Target, a tail tube GTA-gp10-like protein from Sphingomonas: MTKGAEKPGANARGEHRLPLGRKSYILRPSFAAIEAAEEKTGQSLIRLMQLAHSGEMTLRQIGIVAGEMIRAGATDELTASVDDERIGQLAFEAGLPTVMGRLAVALTDAASGGRTAAGEPKAVASDSATAS

Starting design, a 93-residue minibinder: MSKEEKKKIREKAEFAGKKFSEISKDDEEARKKFERFLELVDKKVVKKKEVDKEEAFDLVKALITYAIDHVPDEDDLSILIRSLGSLFNFLLQ

The site was a mostly helical surface of the target, formed by Met49, Gln50 and His53 to Gly55 together with a stretch from Gly95 to Ser112. The binder faced it with its third and fourth helices. All structures and changes in binding here were computed, not measured. Each mutant was built on and compared with the best design so far, called the reference.

The first mutant was E54A+V60T+R82K. The binder's Val60 rested against the target's His53, its Arg82 grazed His53, Gly55 and Pro97, and its Glu54 had no stable partner. The combination was predicted to be damaging. Lys82 reached the target's Ser54, but Thr60 hardly met His53, and the binder's Asn89 lost its hydrogen bond to the target's Gln50 backbone. The histidine ring may prefer a nonpolar neighbour.

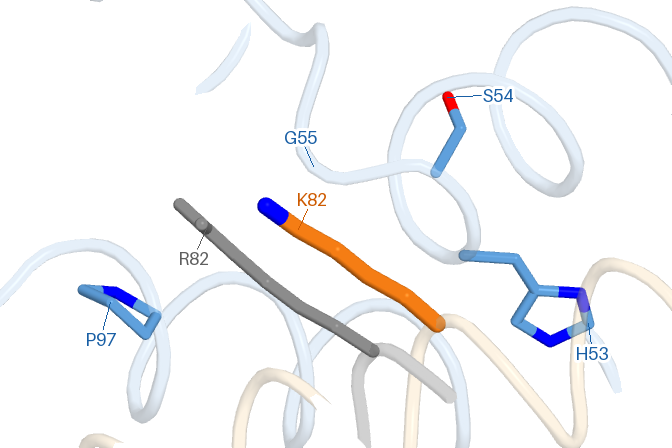
R82K near the target's His53, Ser54, Gly55 and Pro97, with the old side chain gray, the new one orange and target residues blue. Here and below, any dashes link polar atoms that lie close in one sampled model; the text follows the consensus of the predictions, so the two can differ.

In E54D+F57L+I68T+E74Q, the outgoing Phe57 had covered the target's Met49, Thr108 and Ser112, and Ile68 had leaned on its Arg102. Glu74 had only brushed its Ala94 and Thr98, while Glu54 was free. The modelled interface deteriorated, and the binder could not be placed reliably. Shrinking two hydrophobic contact residues at once was a plausible cause.

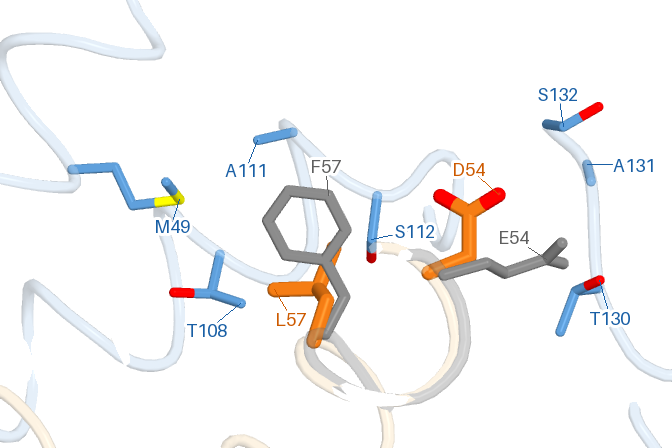
F57L and E54D, overlaid on the reference, near the target's Met49, Thr108 and Ser112.

Next came I64L+E74S+R82K+F88R. The binder's Ile64 sat against the target's Val105 and its Phe88 against Met49 and His53, whereas Glu74 and Arg82 made only glancing contacts. These replacements were predicted to be harmful, again leaving no dependable binding geometry. A charged arginine probably suited the methionine surface poorly, although it was not tested alone.

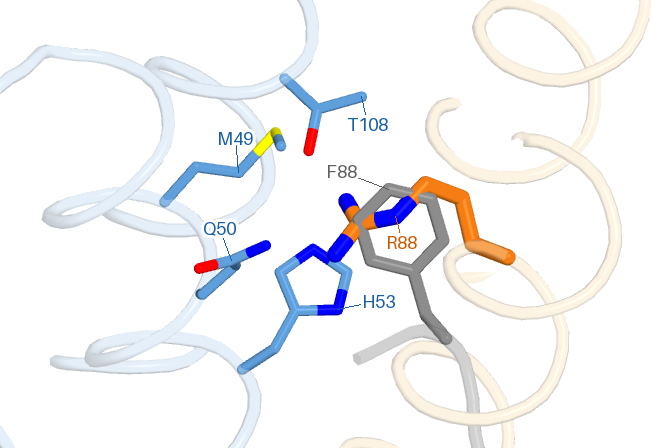
F88R with the target's Met49, Gln50, His53 and Thr108.

E54A+I64L+D69Y+N89Q changed two binder residues without lasting contacts, plus Ile64 on the target's Val105 and Asn89, which lay against the target's Gln50 and hydrogen-bonded to its backbone. The modelled interface deteriorated. Leu64 kept Val105 and Tyr69 skimmed the target's Pro8, but the binder moved and its Val60 left His53. Gln89 still touched Gln50 without the hydrogen bond, perhaps because its amide reached too far.

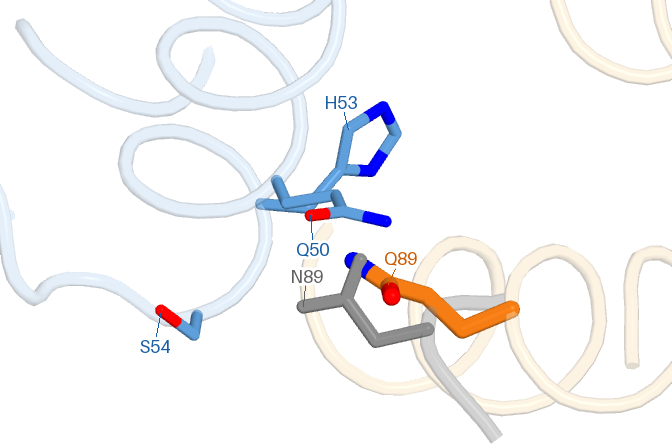
N89Q beside the target's Gln50, His53 and Ser54.

F57L+F88M+N89D replaced both binder phenylalanines that flanked the target's Met49, along with the asparagine bonded to Gln50. It was predicted to be severely damaging, and no convincing complex emerged. Leucine and methionine are hydrophobic but lack a ring's broad face, and aspartate's side chain cannot normally donate a hydrogen bond, so any of the three could have contributed.

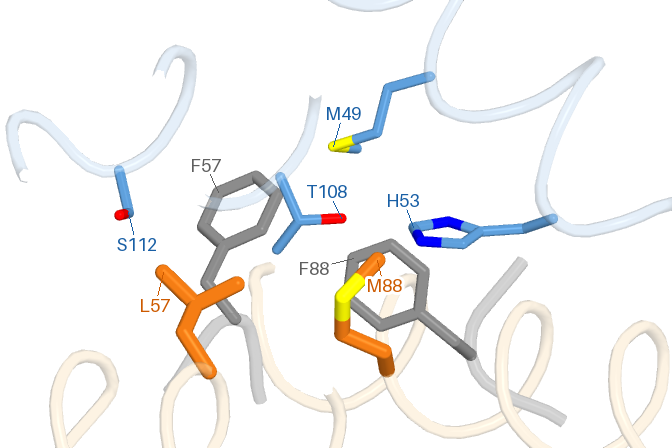
F57L and F88M among the target's Met49, His53, Thr108 and Ser112.

F57Y+D69E+N89L also altered Phe57, over the target's Met49, Thr108 and Ser112, and Asn89, at its Gln50, together with the unengaged Asp69. The modelled interface improved greatly, and this mutant became the reference. Tyr57 kept the old contacts and added the target's Ala111, Leu89 spread across Gln50, His53 and Ser54, and Glu69 stayed unpaired. As the binder resettled, its Lys61 gained Val105 but lost a hydrogen bond to Ser112, and its Ile64 reached Gly101. Broader packing apparently outweighed the lost hydrogen bonds.

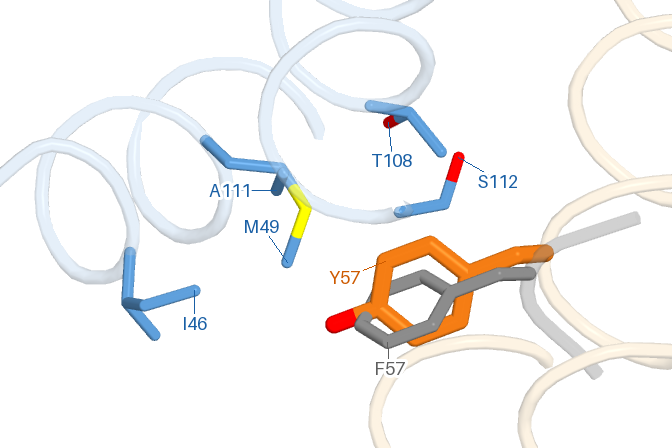
F57Y with the target's Ile46, Met49, Thr108, Ala111 and Ser112.

Y57S+S78A+R82L+F88I exchanged the binder's two rings at the target's Met49, as well as Ser78, which lay on the target's Pro97, and Arg82, which grazed His53. The set was predicted to be very harmful. Ser57 scarcely reached Thr108 and Ser112, and Ile88 held only His53. Ala78 kept Pro97 and Leu82 remained peripheral. The binder slid, bringing its Ile68 to Thr98 and its Val60 off His53. The smaller side chains at 57 and 88 probably left too much surface uncovered.

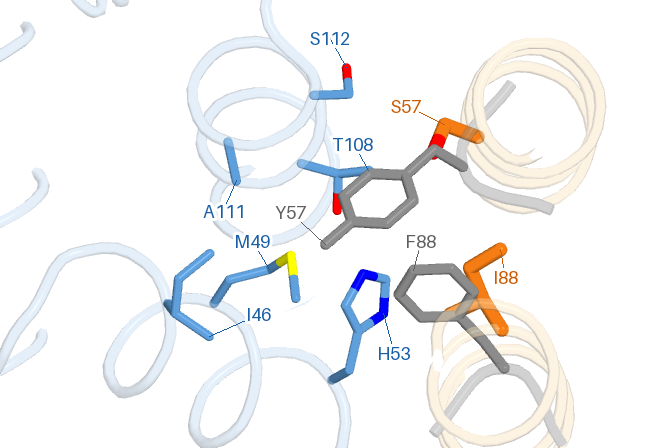
Y57S and F88I around the target's Met49, His53, Thr108 and Ser112.

Y57L+I68V+L77M involved the binder's tyrosine over Met49 and Thr108, its isoleucine against Arg102, and a leucine just within reach of Thr98. The modelled interface deteriorated sharply, with no trustworthy placement of the binder. All three new residues were hydrophobic, which suggested that size and shape mattered as well.

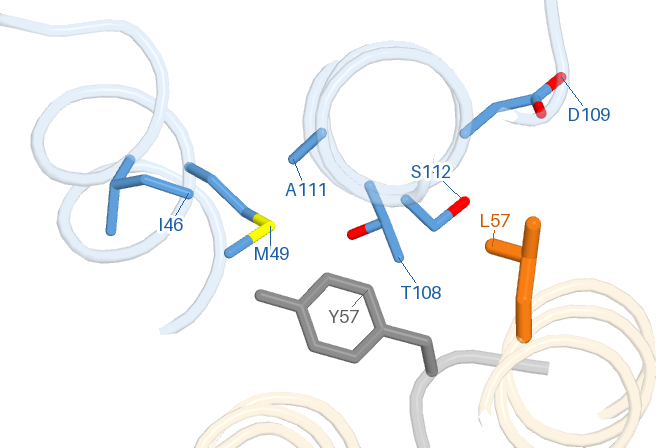
Y57L facing the target's Met49, Thr108, Ala111 and Ser112.

Y57L+G85N+L89N paired the same tyrosine replacement with changes to the binder's Gly85, which brushed the target's His53, and Leu89, which spanned Gln50, His53 and Ser54. This was predicted to be highly damaging, and the docking was uncertain. It probably gave up the broader packing at both 57 and 89, and Asn85 may have added crowding.

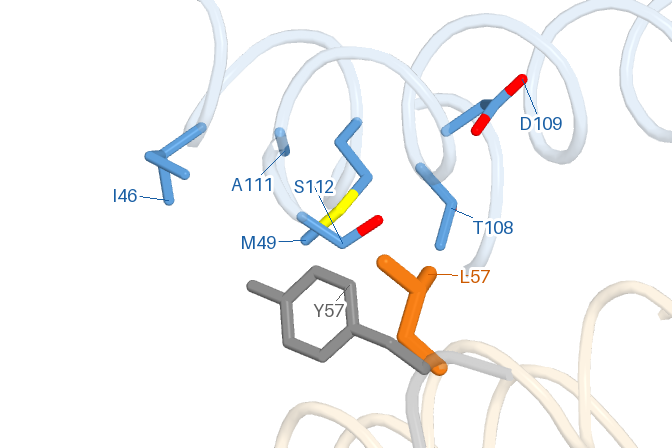
Y57L, superimposed on the reference, near the target's Met49, Thr108, Ala111 and Ser112.

In I81L+G85H, the binder's Ile81 had rested on the target's Gly101, and its Gly85 had lain close to His53. The pair was predicted to be harmful. His85 pressed against His53 and hydrogen-bonded to it, but Leu81 only skimmed Pro97, the binder shifted, and its Tyr57 lost Ala111. Filling the space beside a glycine may have displaced the helix, costing more than the new bond returned.

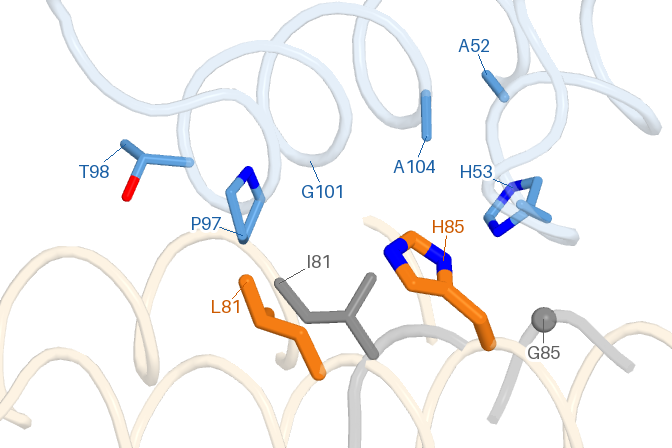
G85H and I81L with the target's His53, Pro97 and Gly101.

K49E+Y57F+K61L changed a free binder loop lysine, Tyr57 over the target's Met49 and Thr108, and Lys61, which lay along Val105, Thr108 and Asp109 and formed a salt bridge with that aspartate. The modelled interface deteriorated. Phe57 and Leu61 touched the same residues as before and Glu49 touched none, but leucine could not pair with a charge. The binder's Val60 also lost His53, and its Ile64 lost Gly101. A new salt bridge from the binder's Asp58 to the target's Arg13 apparently did not compensate.

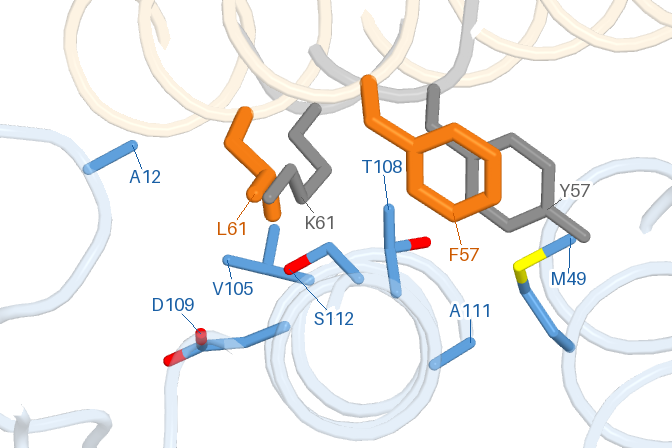
K61L and Y57F near the target's Met49, Val105, Thr108 and Asp109.

Y57R+L77M+F88Q replaced the binder's two aromatic neighbours of Met49 and its Leu77, at the edge of the target's Thr98. The result was predicted to be severely harmful, and the binder found no well-defined position. Flexible, strongly polar side chains were probably poor substitutes for rings on this patch.

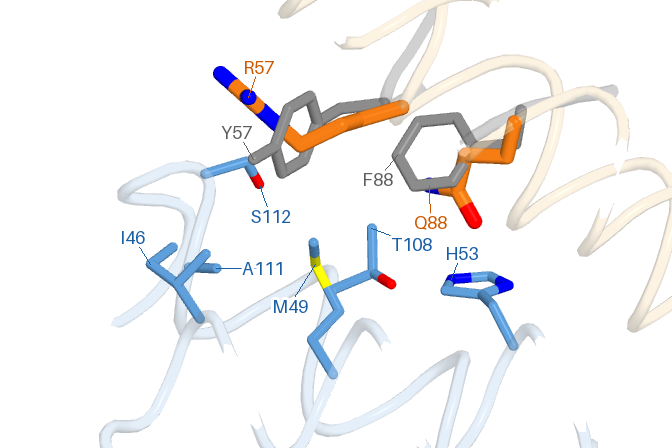
Y57R and F88Q, overlaid on the reference, around the target's Met49, His53, Thr108 and Ser112.

S78D+L89I altered the binder's serine on Pro97 and its leucine across Gln50, His53 and Ser54. The modelled interface deteriorated greatly. Asp78 still met Pro97, and Ile89 lost only Ser54, so the contacts hardly explained a drop this large. A charge against the nonpolar proline ring, or isoleucine's branching close to the backbone, may have been responsible.

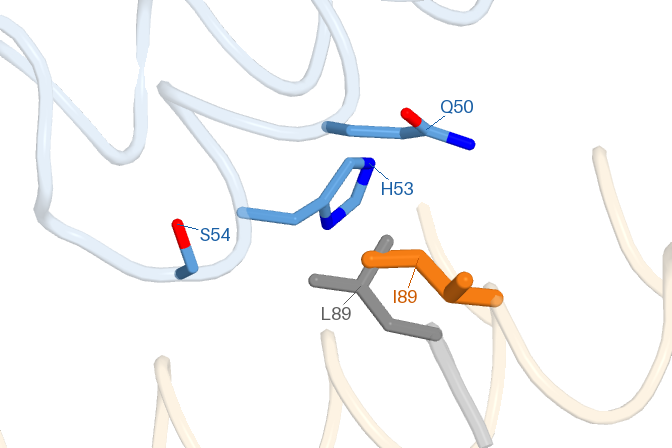
L89I against the target's Gln50, His53 and Ser54.

I64F+I68L exchanged two binder isoleucines, the first on the target's Gly101 and Val105 and the second on Arg102. It was predicted to be damaging. Yet both new residues touched more of the target, Phe64 adding His53 and Ala104, and Leu68 adding Thr98 and Gly101. The contacts gave no clear reason, though the ring may have been too bulky for a close fit.

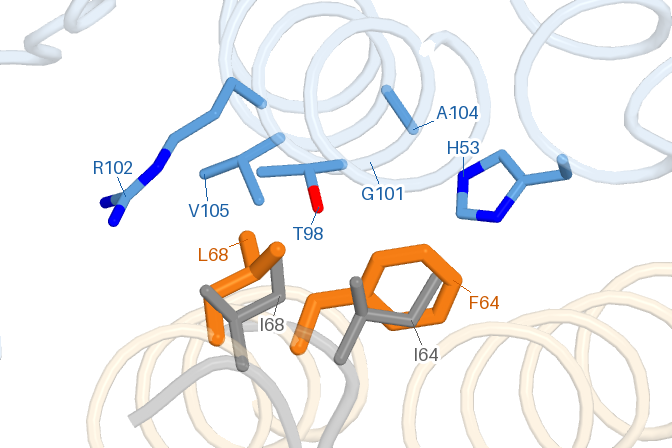
I64F and I68L near the target's His53, Gly101, Arg102 and Val105.

With Y57W+I64V+R82N, the binder residues affected were Tyr57 over Met49 and Thr108, Ile64 on Gly101 and Val105, and Arg82 at the fringe of His53. The mutant was predicted to be very damaging and gave no reliable complex. Tryptophan may have been too large, although the other replacements could not be excluded.

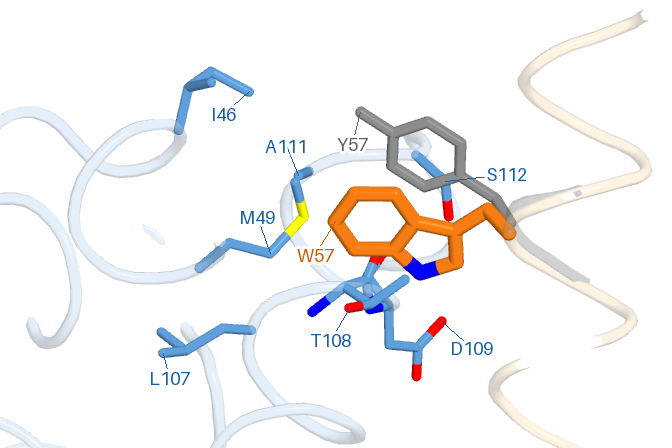
Y57W, superimposed on the reference, with the target's Met49, Thr108, Ala111 and Ser112.

I64T+E74Q changed that same isoleucine on Gly101 and Val105, and the binder glutamate that just reached the target's Thr98. It was predicted to be advantageous and became the reference. Thr64 kept both contacts. Gln74 lay against Pro97 and hydrogen-bonded to Thr98, including its backbone, and the binder's Leu77 settled onto both residues, although its Tyr57 lost Met49 and Ala111. Unlike glutamate, glutamine can donate hydrogen bonds, which may have secured this end of the site. E74Q had also appeared in an earlier, unfavourable mutant, so its context seemed to matter.

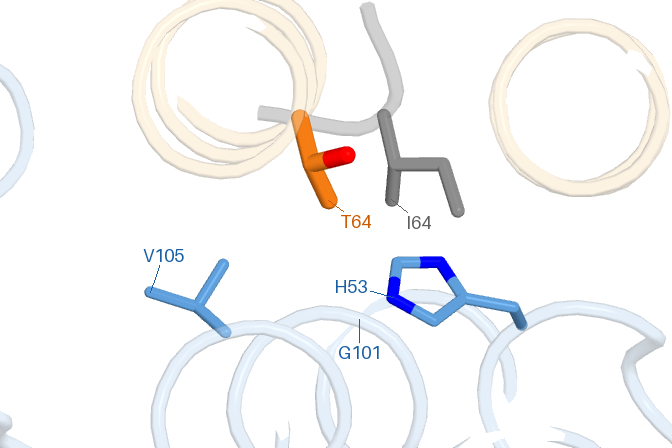
I64T beside the target's His53, Gly101 and Val105.

K48G+E54A+L87P replaced three binder residues with no persistent target contact. It was predicted to be tolerated, leaving the interface about as good as before, and was not carried forward. None of the new residues engaged the target, which probably explained the indifference, though a proline within a helix remained a risk to folding.

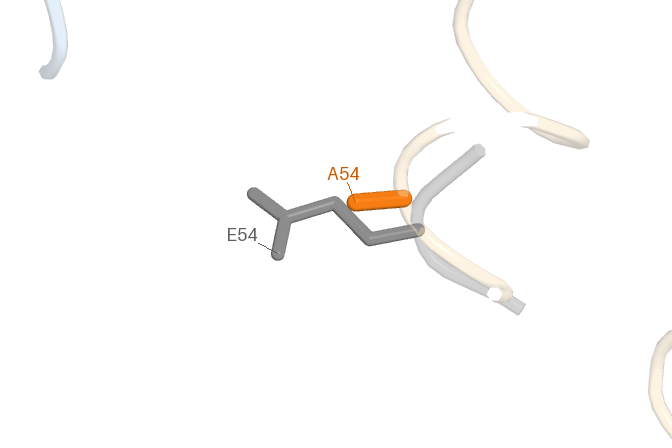
E54A, with no target residue near enough to be drawn.

E50P+S78G+I79K+I81L changed the binder's Ser78, on the target's Pro97, and Ile81, on its Gly101, plus Glu50 and Ile79, which lacked steady contacts. The replacements were predicted to be helpful and were kept. Gly78 only grazed Pro97, Leu81 lightly touched His53, Pro97 and Gly101, and Pro50 and Lys79 stayed unengaged. These lighter contacts did not account for the gain. Proline may have stiffened the binder's loop, or glycine allowed a closer approach. I81L had also been in an unfavourable mutant and could not be credited alone.

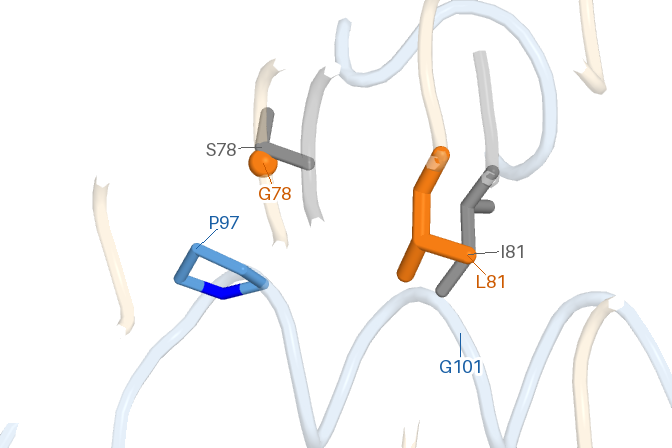
I81L and S78G near the target's Pro97 and Gly101.

That mutant was the best overall, carrying E50P+F57Y+I64T+D69E+E74Q+S78G+I79K+I81L+N89L. Its interface was modelled with confidence and predicted to be far better than the starting one.

Final design: MSKEEKKKIREKAEFAGKKFSEISKDDEEARKKFERFLELVDKKVVKKKPVDKEEAYDLVKALTTYAIEHVPDQDDLGKLLRSLGSLFLFLLQ

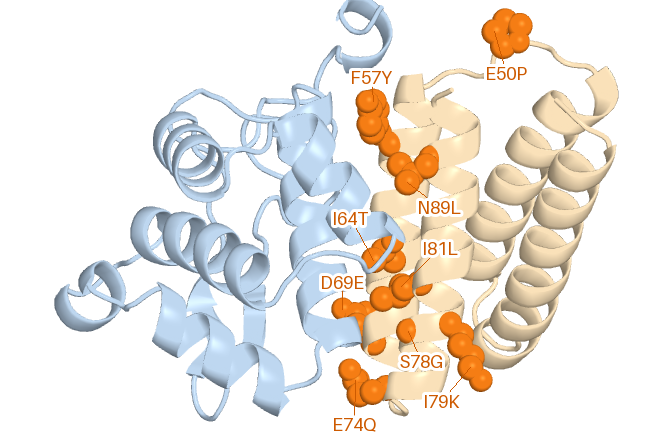
The final complex, with the target pale blue, the binder pale orange and side chains that differ from the start as orange spheres.

For this target, the predictions favoured two aromatic binder residues: Tyr57 against the target's Thr108 and Ser112, and Phe88 against Met49, His53 and Thr108. They also favoured nonpolar Val60 and Leu89 around His53, and a positive Lys61 opposite Asp109. Further along, the preferred binder had a compact Thr64 over Gly101 and Val105, Ile68 against Gly101 and Arg102, Leu77 on Pro97 and Thr98, and an amide at 74 to hydrogen-bond with Thr98.

The computed results argued against aliphatic or strongly polar residues at binder positions 57 and 88, tryptophan at 57, added bulk at 64 or 85, aspartate at 78, and losing the charge at 61. Because every mutant combined replacements, these were patterns across mutants rather than isolated effects.